Redesigning a nanobody against a bacterial ATP synthase delta/epsilon domain

The target was a bacterial protein containing the N-terminal domain of the ATP synthase F1 delta/epsilon subunit. The site lay mostly on its strands, where hydrophobic side chains sat among lysines and polar loop residues.

Target sequence: MFGNGKNDSKVESFQLKILSPDKKYFDGEAISVSATNQHGPFDVLAEHTNFFSLLSSGVMVVKTSGGDLPIPMKTGIIKVANHQVIAFVNI

Starting nanobody sequence: QVQLVESGGGLVQPGGRLRLSCAASGFTSRDYIIQWYRQSPGTERELVAAILLDDGLADYGDSVKGRFTISRDNAKTTVYLEMNSLKPEDTATYYCSAFYEDTLYWGRGTQVTVSS

The predicted pose of the binder on its target:
Amino acid sequence: MFGNGKNDSKVESFQLKILSPDKKYFDGEAISVSATNQHGPFDVLAEHTNFFSLLSSGVMVVKTSGGDLPIPMKTGIIKVANHQVIAFVNI
Amino acid sequence: QVQLVESGGGLVQPGGRLRLSCAASGFTSRDYIIQWYRQSPGTERELVAAILLDDGLADYGDSVKGRFTISRDNAKTTVYLEMNSLKPEDTATYYCSAFYEDTLYWGRGTQVTVSS
Repeated sequence: MFGNGKNDSKVESFQLKILSPDKKYFDGEAISVSATNQHGPFDVLAEHTNFFSLLSSGVMVVKTSGGDLPIPMKTGIIKVANHQVIAFVNI
Repeated sequence: QVQLVESGGGLVQPGGRLRLSCAASGFTSRDYIIQWYRQSPGTERELVAAILLDDGLADYGDSVKGRFTISRDNAKTTVYLEMNSLKPEDTATYYCSAFYEDTLYWGRGTQVTVSS
């Protein structure tokens, strides 16, 4: 569990899981996650509204307090609700 | 135990219409996502449509948007894929899939063939 930095009152985060049928790509706190859908690239931040979308192939980028994590993926879905984000990729 | 059973596939002429059903059982809550995938021999699986079962939000792949509609019944135990203006390139095995509690479940598939 992260969120213990000196400036975490200024950095809002959310819980993020990125899963595939075979493995878990990410499970933890994120500052943002970037992805692409049929309308183009988009970002999810902590104060996001509810959102549901199919994902286009590309690279998801997870921004964390420890740096950026690129996750290549072909297809997927993303659900954003209740300060949680779950993406299911390479399906 | 979770089970998904597809039905409604068949042979249809171009421009025709079919409705696929996915009967879902064994779920203890309505917080799950139902998807329809399709796959033709020699190709990769394509995610066609998905719906959040609890609140009904839905999205579609570019290849079917405007022609296919995903919906659910009032009891939220059956999900439908209404397929209109069918084209030969829609020919595939269609699979119902459920994402529930971090696990992906699959049905056995139903064949749709669009041919004159």

All structures and effects described here came from computational prediction, and none was measured. Each candidate was made from the baseline, the best design up to that point, and compared with it. Replacements were always in the nanobody, and numbering runs sequentially along each chain rather than by an antibody scheme.

1. With D31Y in CDR1 and D59S in CDR2, predicted affinity fell sharply. D31 had formed a salt bridge with target K79, while D59 had lain against target F52, S53 and L54, hydrogen-bonding to S53 and the L54 backbone. The candidate could not be placed reliably on the target. Losing both carboxylates was a plausible cause, but their shares could not be separated.

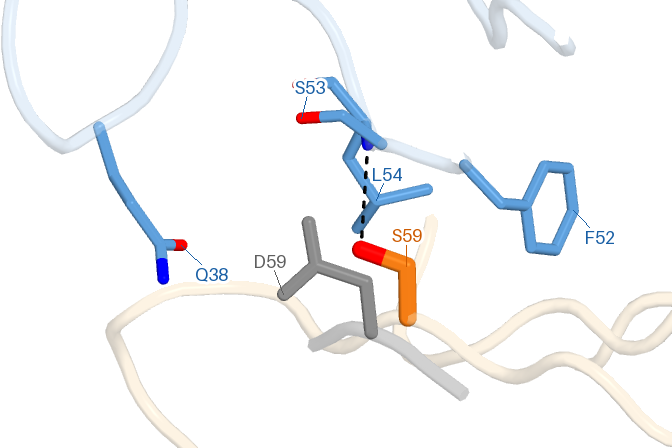
D59S is shown near target Q38, F52, S53 and L54, with the old side chain gray, the new one orange and target residues blue. Only one of the repeated predictions is pictured each time, with dashes for its possible hydrogen bonds; some don't hold up in repeat predictions, and the text doesn't count them.

2. D102I, in CDR3, was predicted to be harmful. The aspartate had paired with target K17 and touched target L19, whereas isoleucine kept only the L19 contact. Nanobody Q35 also lost touch with target I77. A greasier side chain apparently did not repay the missing salt bridge.

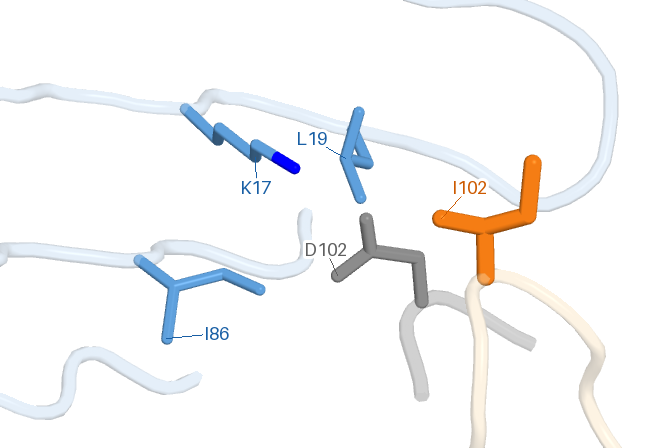
D102I is shown with target K17, L19 and I86.

3. Combining D31S with A58M in CDR2 decreased predicted affinity. Serine gave up the salt bridge to target K79 and found no lasting partner, while methionine only grazed target F52, as alanine had. Nanobody L57 gained a contact with target N50. The lost charge pair was the likelier cause, although neither replacement was tried alone.

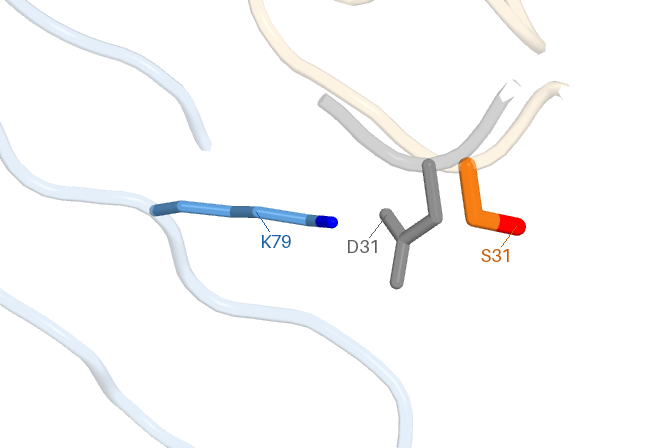
D31S is shown with target K79.

4. Predicted affinity also fell with D31R and A58G, and no dependable binding arrangement emerged. Arginine put a positive charge where aspartate had paired with target K79, which could cause repulsion. Glycine removed a side chain that had only brushed target F52, and may have loosened the backbone. The baseline remained the starting design.

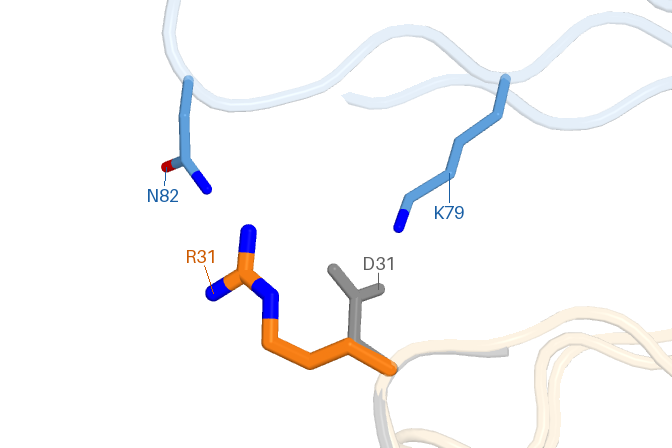
D31R is shown with target K79 and N82, with the candidate overlaid on the baseline's pose.

5. Y32M, in CDR1, raised predicted affinity. Neither tyrosine nor methionine touched the target consistently, so the contacts did not explain the gain, though an effect on loop shape was possible. This candidate became the baseline.

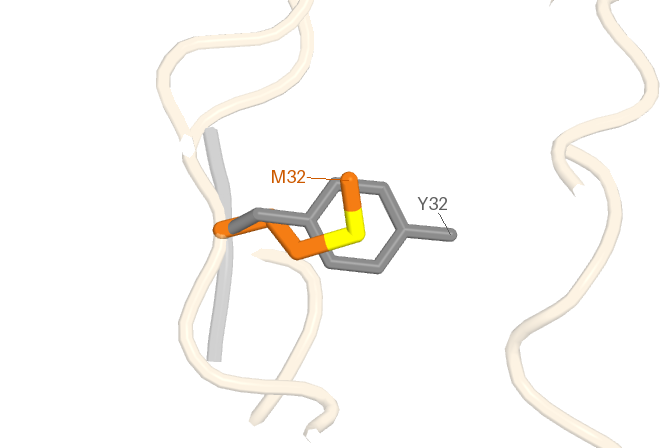
Y32M is shown with no target residue close enough to draw.

6. Predicted affinity increased with L104Q in CDR3. Leucine had rested on target F88, while glutamine only skimmed target P21 and I91. Nanobody I33 gained contact with target F88, but nanobody F99 lost target L19 and nanobody W106 lost target I91. These shifts offered no clear explanation, though a polar amide may have suited a partly exposed position. Q104 joined M32 in the baseline.

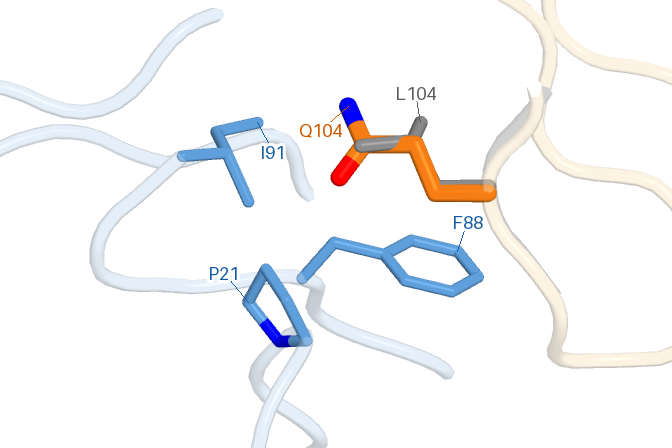
L104Q is shown with target P21, F88 and I91.

7. Q104V, at the same position, lowered predicted affinity. Valine traded the glancing contacts with target P21 and I91 for a return to target F88. Both hydrophobic residues had now fared worse than glutamine, suggesting that a nonpolar contact with this ring was not what the position most needed. Glutamine stayed.

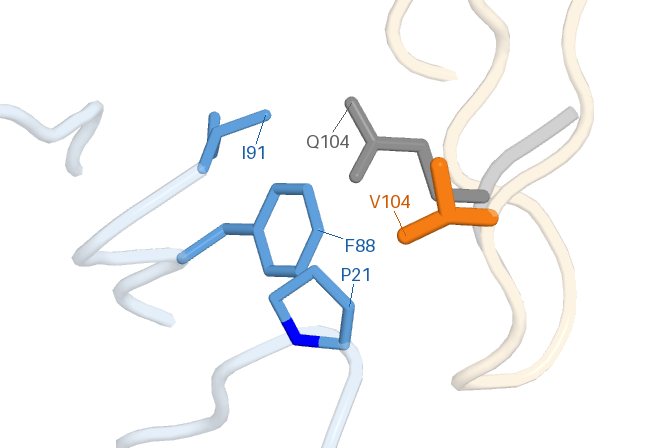
Q104V is shown with target P21, F88 and I91.

8. The CDR1 replacement I33D was predicted to be very harmful. Isoleucine had nestled against target F52, K79 and F88, whereas aspartate made only faint contact with target I77 and formed no salt bridge to the lysine. A short, charged side chain probably left this hydrophobic patch poorly filled and was costly to strip of water.

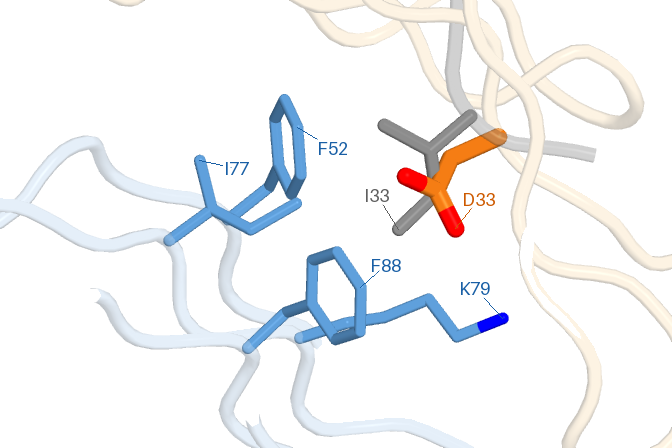
I33D is shown with target F52, I77, K79 and F88.

9. When L52M in CDR2 was paired with F99T in CDR3, predicted affinity dropped steeply. Methionine kept the leucine's contacts with target F52 and K79. Phenylalanine had spanned target F88 and I91, but threonine reached only F88. Nanobody I33, D59 and Q104 gained contacts with target I77, F52 and I91, respectively, without rescuing the candidate. Loss of the large aromatic surface was the likelier cause, though it was not isolated.

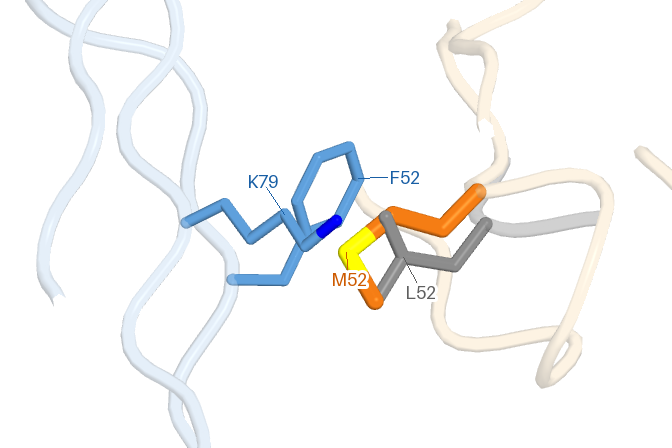
L52M is shown with target F52 and K79.

10. D59L, in CDR2, brought a large decrease in predicted affinity. Leucine touched target F52, S53, L54 and I77, but could not reproduce the aspartate's hydrogen bonds to S53 and the L54 backbone. Nanobody L47 and A50 also lost their contacts with target L54 and F52, respectively, while nanobody D102 settled against target K17. Precisely placed hydrogen bonds seemed to matter more here than added hydrophobic surface.

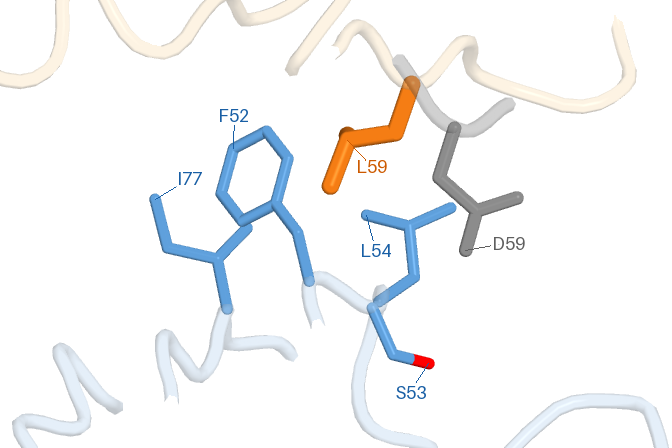
D59L is shown with target F52, S53, L54 and I77.

11. F99W, in CDR3, was predicted to be harmless but no help. Tryptophan kept the contact with target F88 and exchanged target I91 for S20 and P21. The position appeared to accommodate either large aromatic side chain, and the baseline kept phenylalanine.

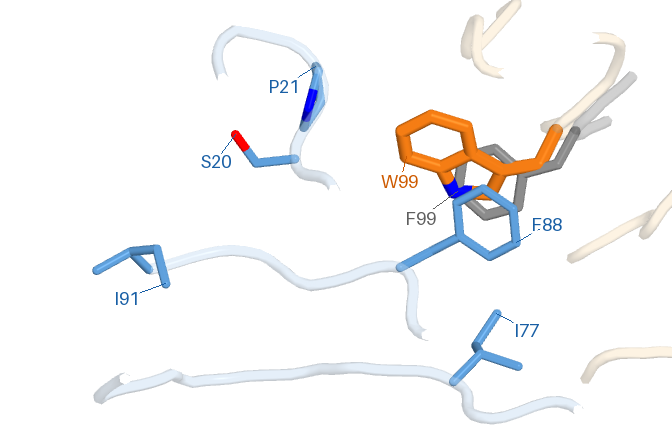
F99W is shown with target S20, P21, I77, F88 and I91.

12. With L52A and D55E, both in CDR2, predicted affinity rose. Alanine still touched target F52 but no longer reached target K79. Whereas D55 had lacked a stable partner, the longer glutamate lay along target K79 and A81, formed a salt bridge with K79 and hydrogen-bonded to target N82. Nanobody I33 and D59 gained contacts with target I77 and F52, respectively. Trimming the leucine may have made room for glutamate, but the gain could be credited only to the pair. Both entered the baseline.

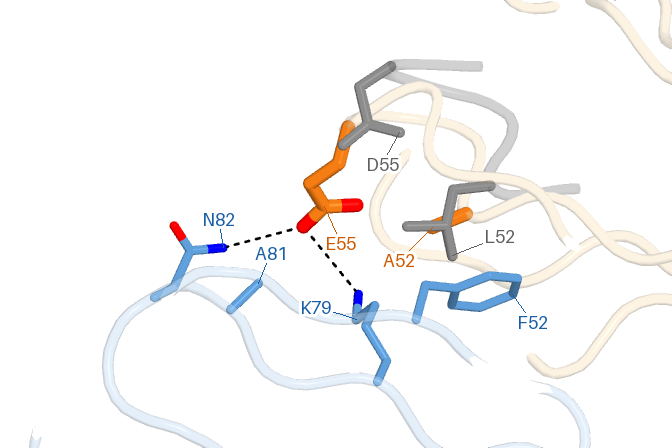
L52A and D55E are shown with target F52, K79, A81 and N82.

13. Predicted affinity fell a long way with A50W in CDR2. Alanine had sat directly against target F52, and with tryptophan no trustworthy complex was predicted. The bulky ring most likely could not fit where a methyl group had sufficed.

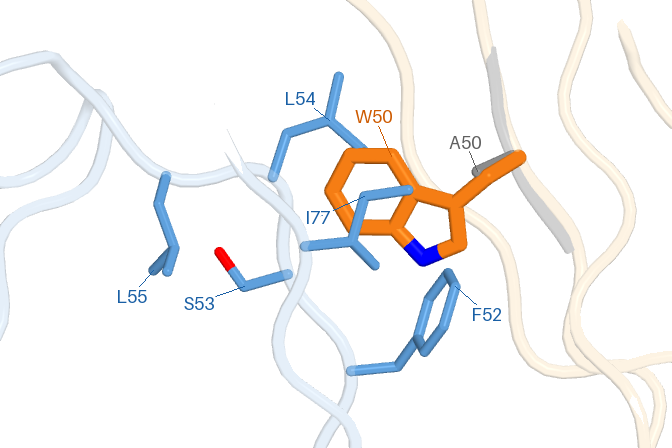
A50W is shown with target F52, S53, L54, L55 and I77, with the candidate overlaid on the baseline's pose.

14. I33M, in CDR1, left predicted affinity essentially unchanged. Methionine kept target F52 and touched K79 in place of I77. Nanobody L57 gained target N50, while nanobody D59 lost target F52. Set beside I33D, this suggested that hydrophobic character mattered more than exact shape. Isoleucine was retained.

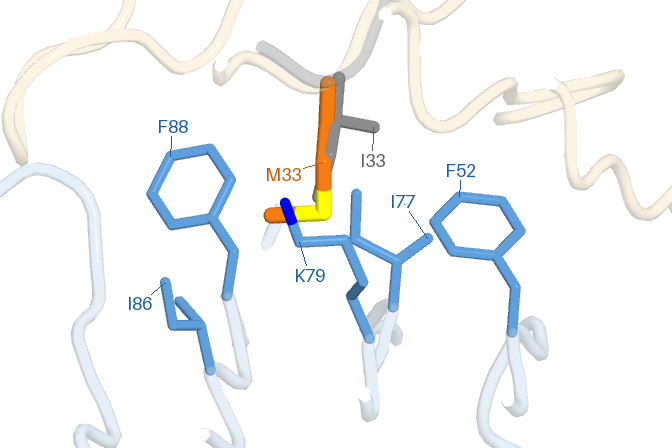
I33M is shown with target F52, I77, K79, I86 and F88.

15. Together, E55L in CDR2 and D102G in CDR3 were predicted to be harmless, with no real gain. Leucine lay against target N50, K79 and A81 but gave up the glutamate's salt bridge and hydrogen bond. Glycine lost the salt bridge to target K17 and only grazed target L19. Nanobody D54 now paired with target K79, and nanobody L57 reached target N50 and F51, although nanobody D59 lost target F52. The new contacts may have offset the losses. The baseline was unchanged.

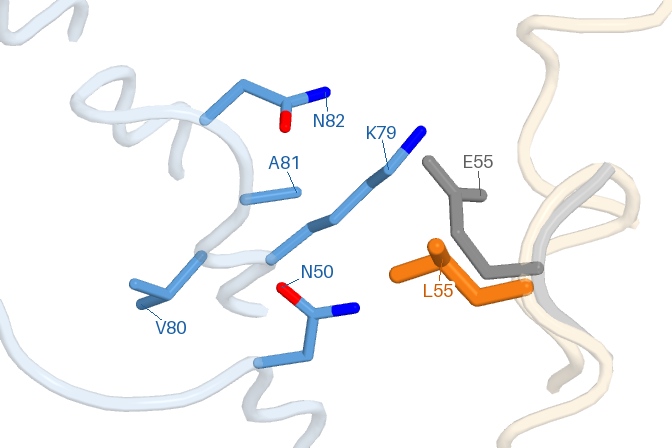
E55L is shown with target N50, K79, V80, A81 and N82.

16. L57V in CDR2 with Q104E in CDR3 greatly decreased predicted affinity. Both positions kept their partners, target F52 and F88 respectively, but nanobody E55 lost its contact with target A81 and its hydrogen bond to target N82. The shorter valine may have shifted CDR2, or the new charge may have sat badly beside an aromatic ring. The two effects could not be told apart.

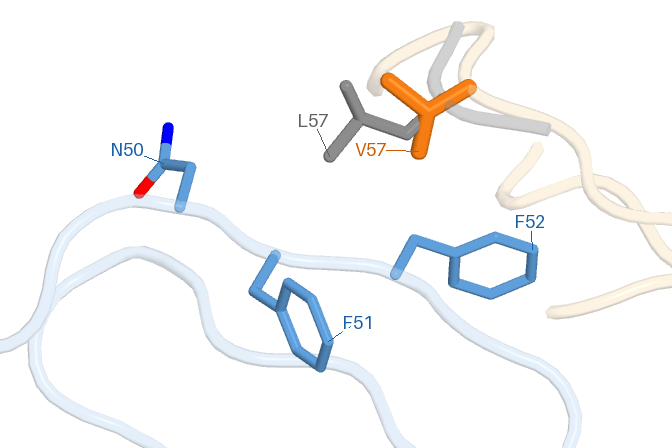
L57V is shown with target N50, F51 and F52.

The best design was candidate 12, which carried Y32M, L52A, D55E and L104Q. Its predicted affinity was far above that of the start, and its interface was modelled with confidence.

Final nanobody sequence: QVQLVESGGGLVQPGGRLRLSCAASGFTSRDMIIQWYRQSPGTERELVAAIALDEGLADYGDSVKGRFTISRDNAKTTVYLEMNSLKPEDTATYYCSAFYEDTQYWGRGTQVTVSS

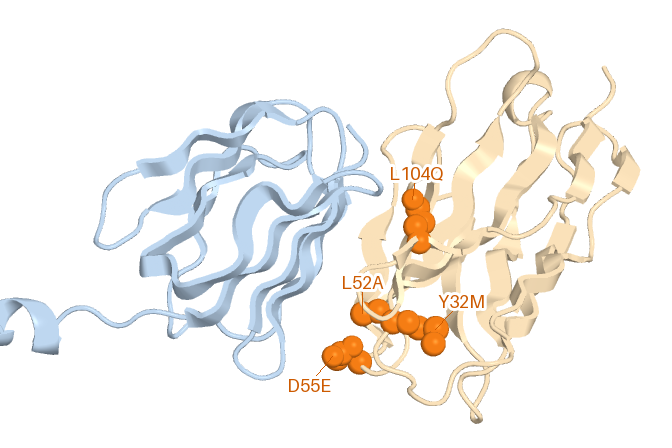
The final complex is shown with the target pale blue, the nanobody pale orange and the replaced side chains as orange spheres.

Against this target, the predictions favored a snug hydrophobic core bordered by well-placed polar groups. At the core, they favored isoleucine or methionine at nanobody position 33 and a small residue at 50, both against target F52, and a large aromatic at 99 against target F88. Around it, they favored D59 for hydrogen bonding to the target L54 backbone, D31 facing target K79, and the A52 and E55 pair, with E55 reaching target K79 and N82. D102 suited target K17, although its salt bridge and that of E55 were dispensable in a candidate that formed other contacts. Neutral, polar glutamine was preferred at 104, and methionine at 32 for reasons the contacts did not reveal. The predictions argued against a negative charge at 33, bulk at 50, a hydrophobic residue at 59 or 104 and, less certainly, removing the acid at 31 or the ring at 99.